Our target is a helicase from Gammaproteobacteria, or possibly a single domain of it. The site is mainly a helix near the start of its chain, where hydrophobic side chains lie among lysines and arginines.

Here is the target: MKFKLLLWALGFMMKRASRKNPTFQKTLEGQDLTFQLSSKDGVARHYIVKGKQVYPVAGTTTEPTFELSFSSATKGFEILTAKNTQEAFMRGVQEQNIVATGDLSKVMWFQTMTRAMKG

And here is our starting minibinder, 91 residues long: SEEEIEKLIKLYKELEKAVEEGSEEAIESIASLLFAYLLGHKDADKFESDIKELVKAVDAVDKGEASMIELAEILKDAVEKFLKYAEEKEQ

The binder's second and third helices, with help from the fourth, cover the target's Leu5, Trp8, Ala9 and Phe12. Each round mutates the best design so far, which we call the template. All the structures and outcomes are computed predictions, and none has been checked by experiment.

In round one, the E28Q/S32A/I51Q variant shows poorer predicted binding. On helix 2, Gln28 still touches the target's Phe12 but loses the salt bridge to its Lys15, while Ala32 keeps serine's contacts. Position 51, on helix 3, remains marginal. Binder Asp45 gains a bridge to target Lys2, so the contacts give no clear explanation.

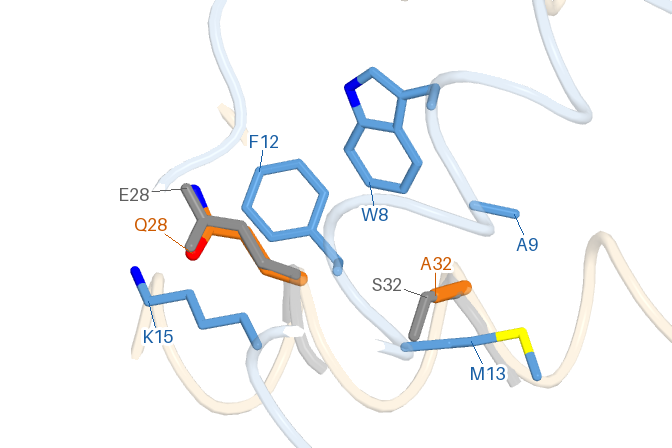
S32A and E28Q near target Trp8, Ala9, Phe12 and Lys15, with old side chains gray, new ones orange and target residues blue. Only one of the repeated predictions is pictured each time, with dashes for its possible hydrogen bonds; only those that persist from model to model count as bonds in the text.

A note on L33V/D59G: predicted binding goes down sharply. Leu33 rests against the target's Arg16, whereas the shorter valine finds no steady partner. On helix 3, Gly59 gives up aspartate's salt bridge to target Lys4 and may also loosen the helix. Either mutation could be responsible.

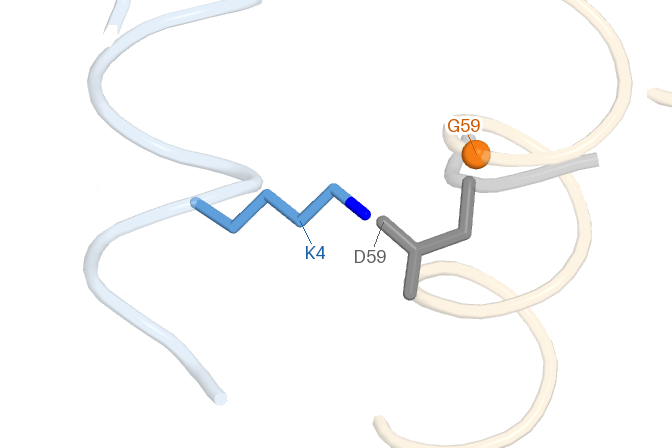
D59G beside target Lys4.

With L33K/L71F, modelled binding weakens. Lys33 loses contact with target Arg16, plausibly through charge repulsion. On helix 4, Phe71 meets target Trp8 as leucine does. Other contacts shift: binder Asp62 and Met68 gain interactions, while Ala31 and Ser32 lose their hold on the target helix.

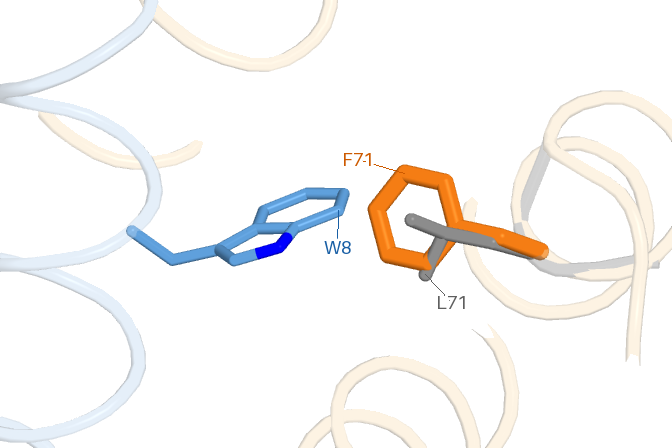
L71F beside target Trp8.

The E28H/S32G variant shows much poorer predicted binding. In the template, both positions lie against target Phe12, but the variant cannot be placed reliably, so we have no new contacts to read. Glycine may destabilize helix 2.

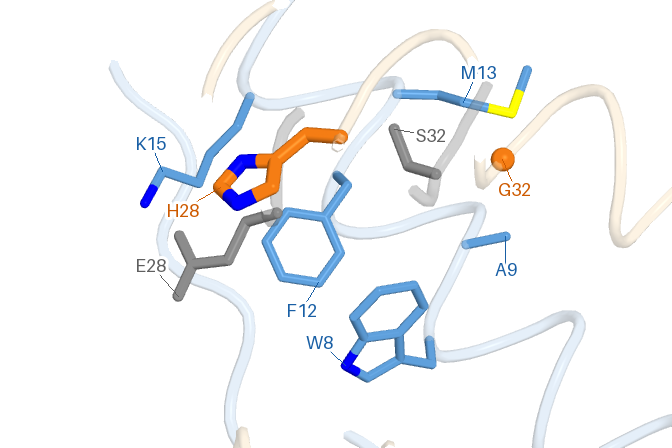
S32G and E28H near target Ala9, Phe12 and Lys15.

A note on L33G/I51L: computed binding goes down. Gly33 has no side chain to offer target Arg16, and binder Ala36 loses target Met13. Leu51, like isoleucine, only grazes the target. Valine, lysine and glycine at binder position 33 all forfeit the same contact, suggesting that leucine is useful there.

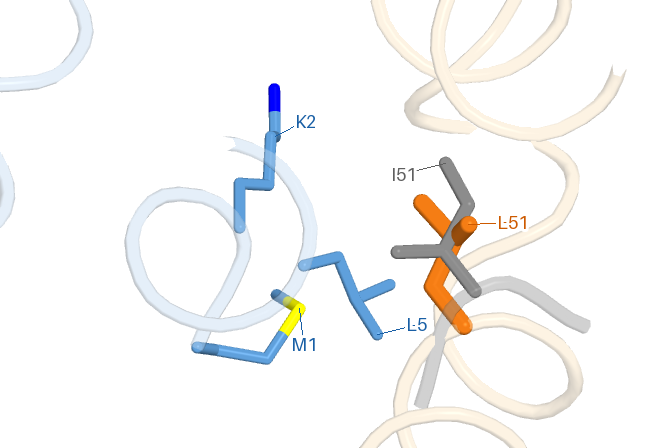
I51L near target Met1, Lys2 and Leu5.

With A31R/L54I, expected binding weakens greatly. The template's Ala31 sits against target Trp8, and its Leu54 against target Leu5. No dependable complex emerges for the variant. Arginine may be too large for alanine's space, though we cannot separate its effect from isoleucine's.

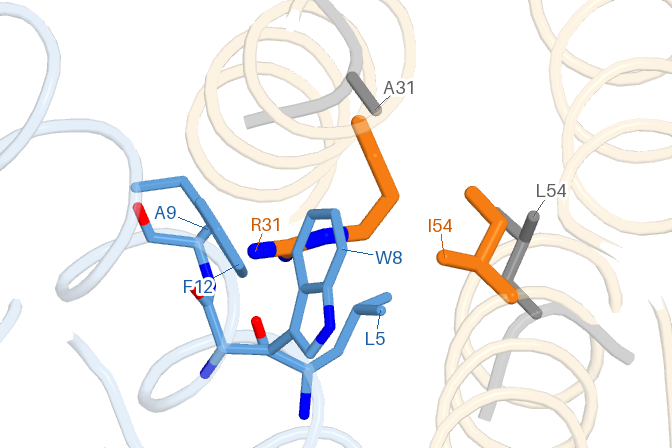
A31R and L54I overlaid on the template's pose, near target Leu5 and Trp8.

In round seven, the E28R/S29D variant shows better predicted binding. Arg28 gives up the bridge to target Lys15 but lies along the target's Trp8 as well as Phe12. Asp29 trades serine's hydrogen bond to target Arg16 for packing against it, and forms a salt bridge with target Arg19. Binder Leu33 also reaches target Met13. Arginine suits aromatic faces and aspartate suits a basic rim, so either may help. This becomes the template.

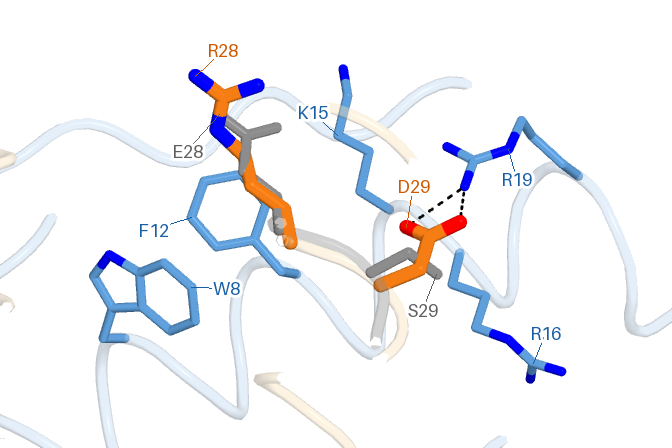
E28R and S29D near target Trp8, Phe12, Lys15, Arg16 and Arg19.

A note on E25R/D29L/L39S: predicted binding goes down steeply, and the binder's placement becomes uncertain. These mutations remove the acids that pair with target Arg19, along with a leucine touching the target's Lys2, Leu5, Leu6 and Phe77. Both charge matching and hydrophobic burial probably suffer.

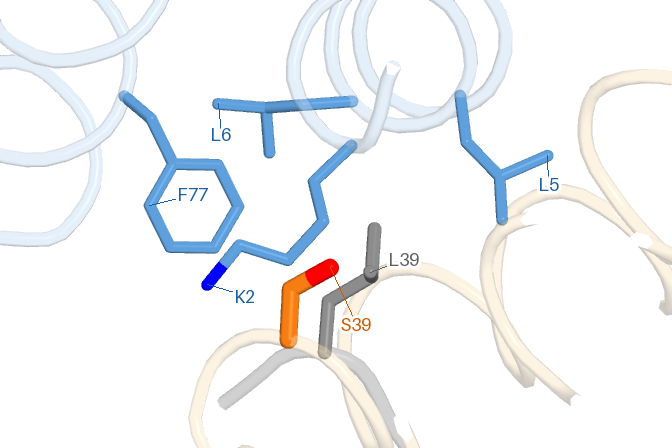
L39S overlaid on the template's pose, near target Lys2, Leu5, Leu6 and Phe77.

With D29E/A36L/I51L, modelled binding weakens markedly. Glu29 keeps aspartate's partners, Leu36 adds target Ala9 to Met13, and Leu51 reaches target Met1. However, binder Ser32 loses target Phe12, and binder Leu33 loses target Arg16. Perhaps the extra bulk at 36 pushes helix 2 out of position.

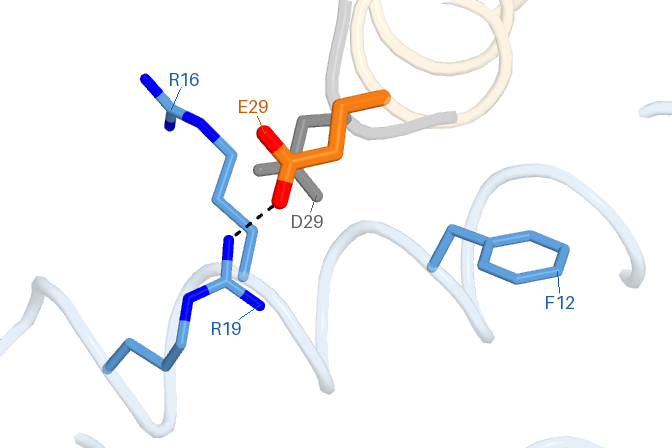
D29E near target Phe12, Arg16 and Arg19.

The R28Y/S32Y/A36F variant shows far poorer computed binding. Tyr28 keeps only target Phe12, Tyr32 leaves that ring and reaches the target's Met13 and Arg16, and Phe36 switches from target Met13 to Leu6. Despite new polar contacts elsewhere, binder Ala31 and Leu33 lose their packing. Again, large side chains seem to crowd this face.

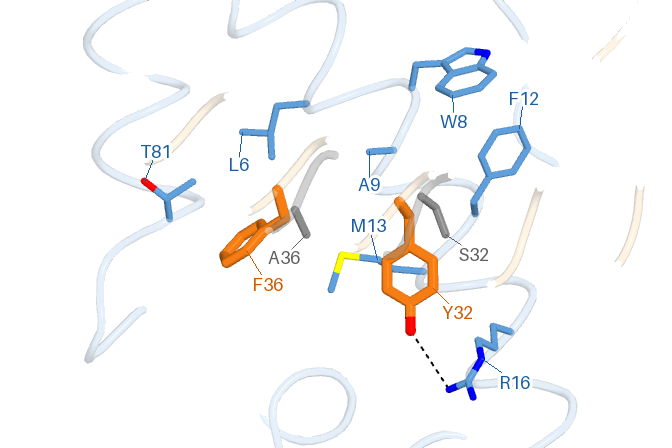
S32Y and A36F near target Leu6, Ala9, Phe12, Met13 and Arg16.

A note on S32M/L33D/L39Y: expected binding goes down a long way, with no trustworthy arrangement of the chains. Aspartate puts a charge where leucine touches the target's Met13 and Arg16, while methionine and tyrosine enlarge positions already in contact. Any of these could disrupt the fit.

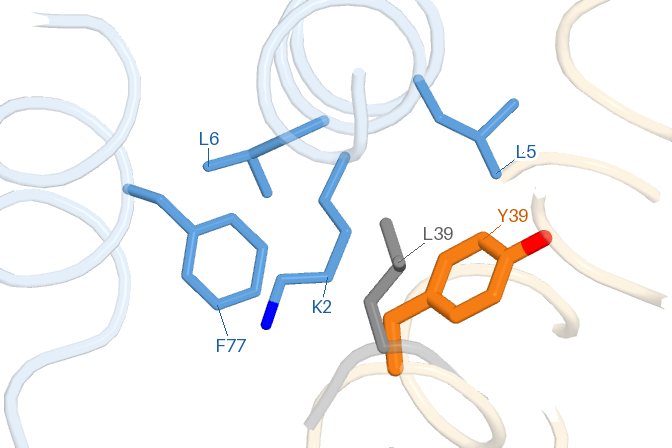
L39Y overlaid on the template's pose, near target Lys2, Leu5, Leu6 and Phe77.

With F35I/L39V/V58T, predicted binding improves. Ile35 covers the target's Leu5, Trp8 and Ala9, just as phenylalanine does. Val39 releases target Leu6 but keeps its other partners, and Thr58 stays against target Leu5 and Trp8. That tryptophan loses binder Arg28 but gains a hydrogen bond from binder Asp62. Smaller side chains may let the helices settle better, although no single mutation can take the credit. We carry all three into the new template.

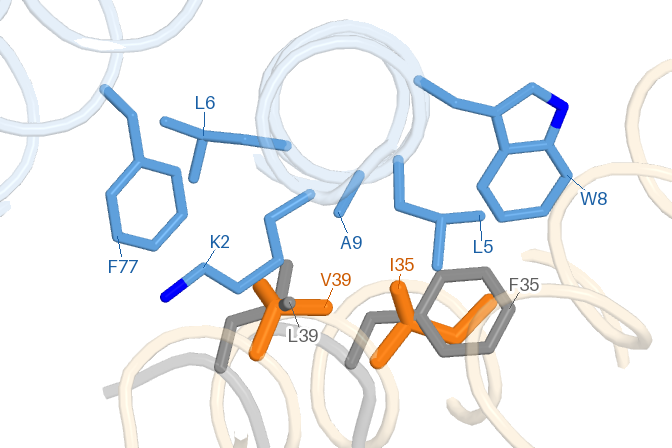
L39V and F35I near target Leu5, Leu6, Trp8, Ala9 and Phe77.

In round thirteen, the R28Y/D62S variant shows much poorer modelled binding, and its position on the target is unresolved. Tyrosine replaces the arginine lying on target Phe12. Serine removes the carboxylate that bonds to the target's Trp8 and Arg45, a plausible source of the drop.

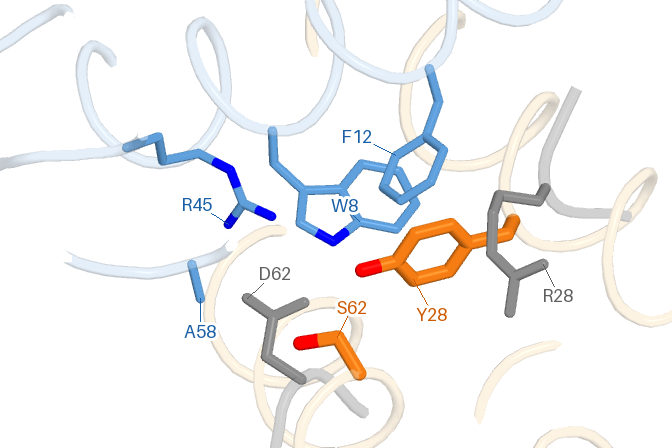
D62S and R28Y overlaid on the template's pose, near target Trp8, Phe12 and Arg45.

A note on K46E/I51Q: predicted binding stays about level. Position 46 has no lasting target contact with either charge. Position 51 moves from the target's Lys2 to its Met1 and Leu5, and gains and losses elsewhere appear to balance. We keep the template.

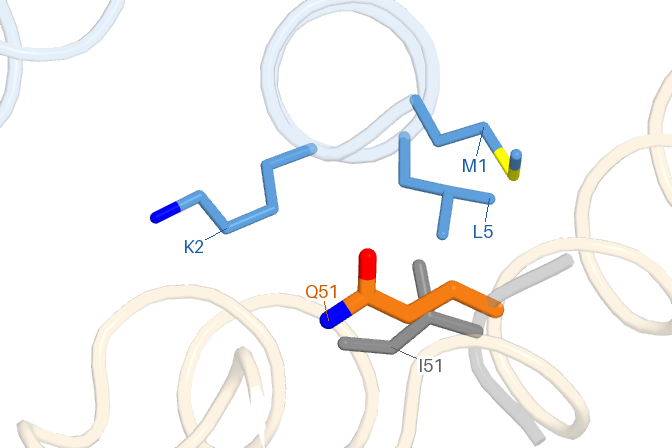
I51Q near target Met1, Lys2 and Leu5.

With K17A/I51Q/K81R, computed binding holds roughly steady. Positions 17 and 81, on helices 1 and 4, engage the target neither before nor after. Gln51 retains target Lys2 and adds Leu5, which binder Thr58 releases. The template stands.

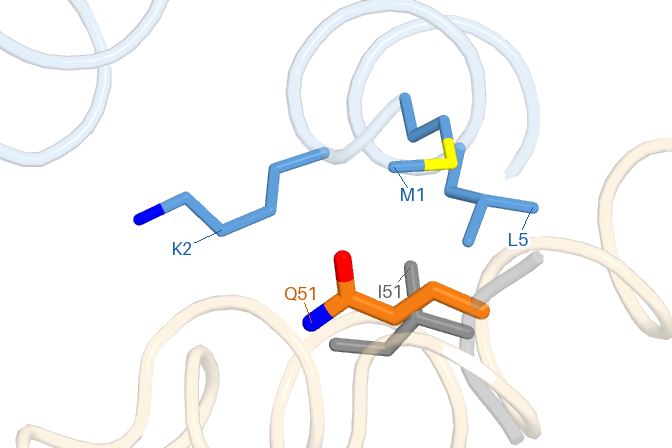
I51Q with the target's Met1, Lys2 and Leu5.

The E25L/I51Q variant shows essentially unchanged predicted binding. Leu25 still leans on target Arg19 without the salt bridge, suggesting that this bridge is dispensable while binder Asp29 is present. Gln51 again meets target Met1 and Leu5. Neither mutation is kept.

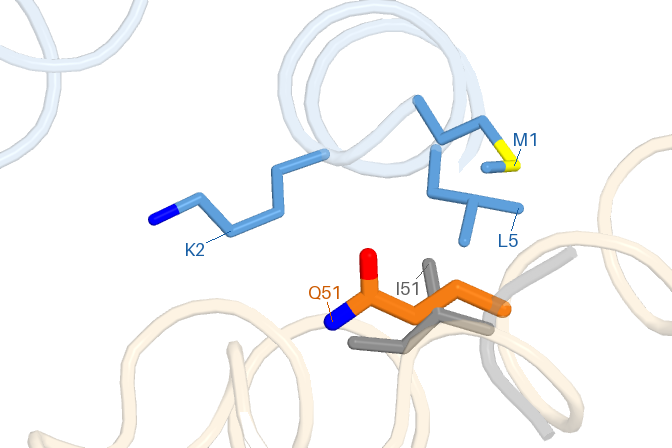
I51Q alongside target Met1, Lys2 and Leu5.

A note on V39Y/T58M/D62Y: expected binding goes down heavily, leaving no reliable complex to inspect. All three side chains grow around the target's Leu5 and Trp8, and the acid pairing with its Arg45 disappears. Crowding and lost charge are both possible causes.

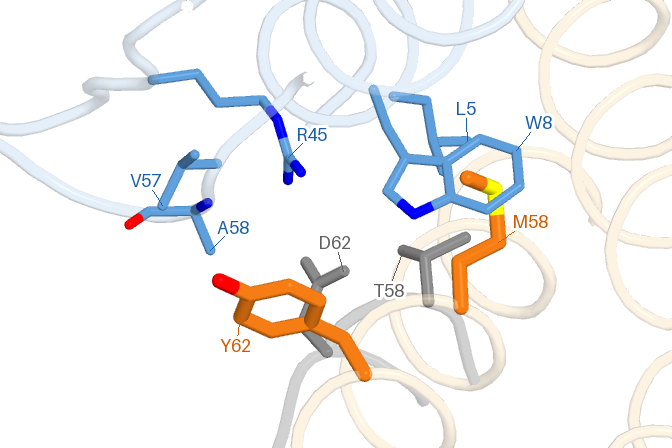
D62Y and T58M overlaid on the template's pose, near target Leu5, Trp8 and Arg45.

With K52I/T58Y, modelled binding weakens severely, and the docking is again uncertain. The template's Lys52 touches target Met1, while its Thr58 fits against target Leu5 and Trp8. A tyrosine ring may not fit there, though the change at 52 could also matter.

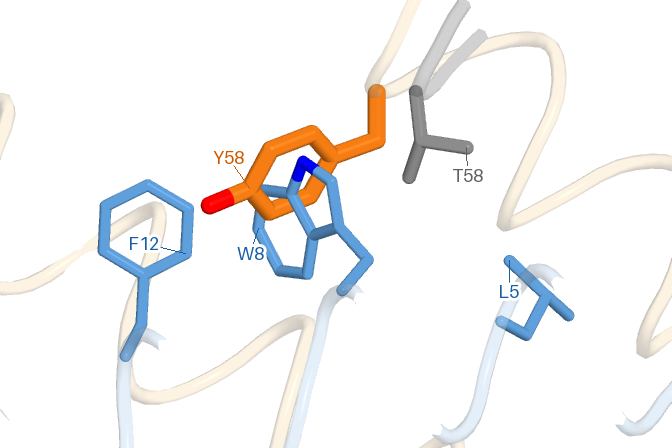
T58Y overlaid on the template's pose, near target Leu5, Trp8 and Phe12.

So the best design overall carries E28R/S29D/F35I/L39V/V58T, from rounds seven and twelve. It is predicted to bind far better than the start, with a confidently modelled interface.

Here is its sequence: SEEEIEKLIKLYKELEKAVEEGSEEAIRDIASLLIAYLVGHKDADKFESDIKELVKATDAVDKGEASMIELAEILKDAVEKFLKYAEEKEQ

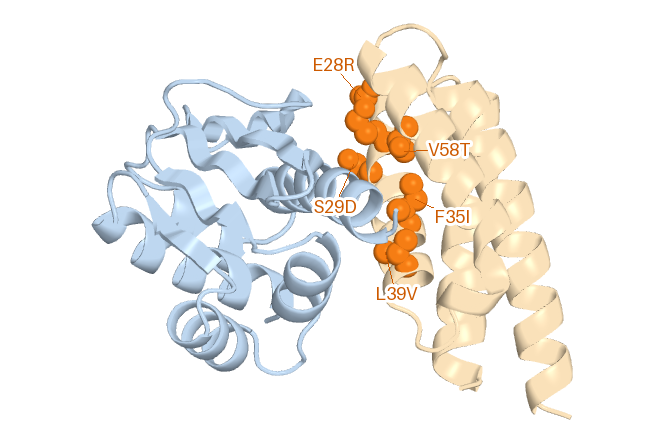
The whole final complex, with the target pale blue, the binder pale orange and side chains that differ from the start as orange spheres.

What, then, does this target want? The predictions favor a close, largely hydrophobic surface around its Leu5 and Trp8, supplied by the binder's Ala31, Ile35, Val39, Leu54, Val55, Thr58, Met68 and Leu71. Along helix 2, they favor arginine at 28 against target Phe12, small residues such as Ser32 and Ala36, and leucine at 33 against target Met13 and Arg16. Around that core, they favor acids facing the basic rim: binder Asp29, Asp59 and Asp62 pair with target Arg19, Lys4 and Arg45 respectively, and Asp62 also hydrogen bonds to target Trp8.

Binder positions 17, 25, 46, 51 and 81 tolerate at least some change. Because the mutations come in groups, each individual preference remains an inference. Still, the predictions argue against bulky additions at 31, 32, 36, 39 and 58, against glycine in the contacting helices, and against stripping the acids from 29, 59 and 62.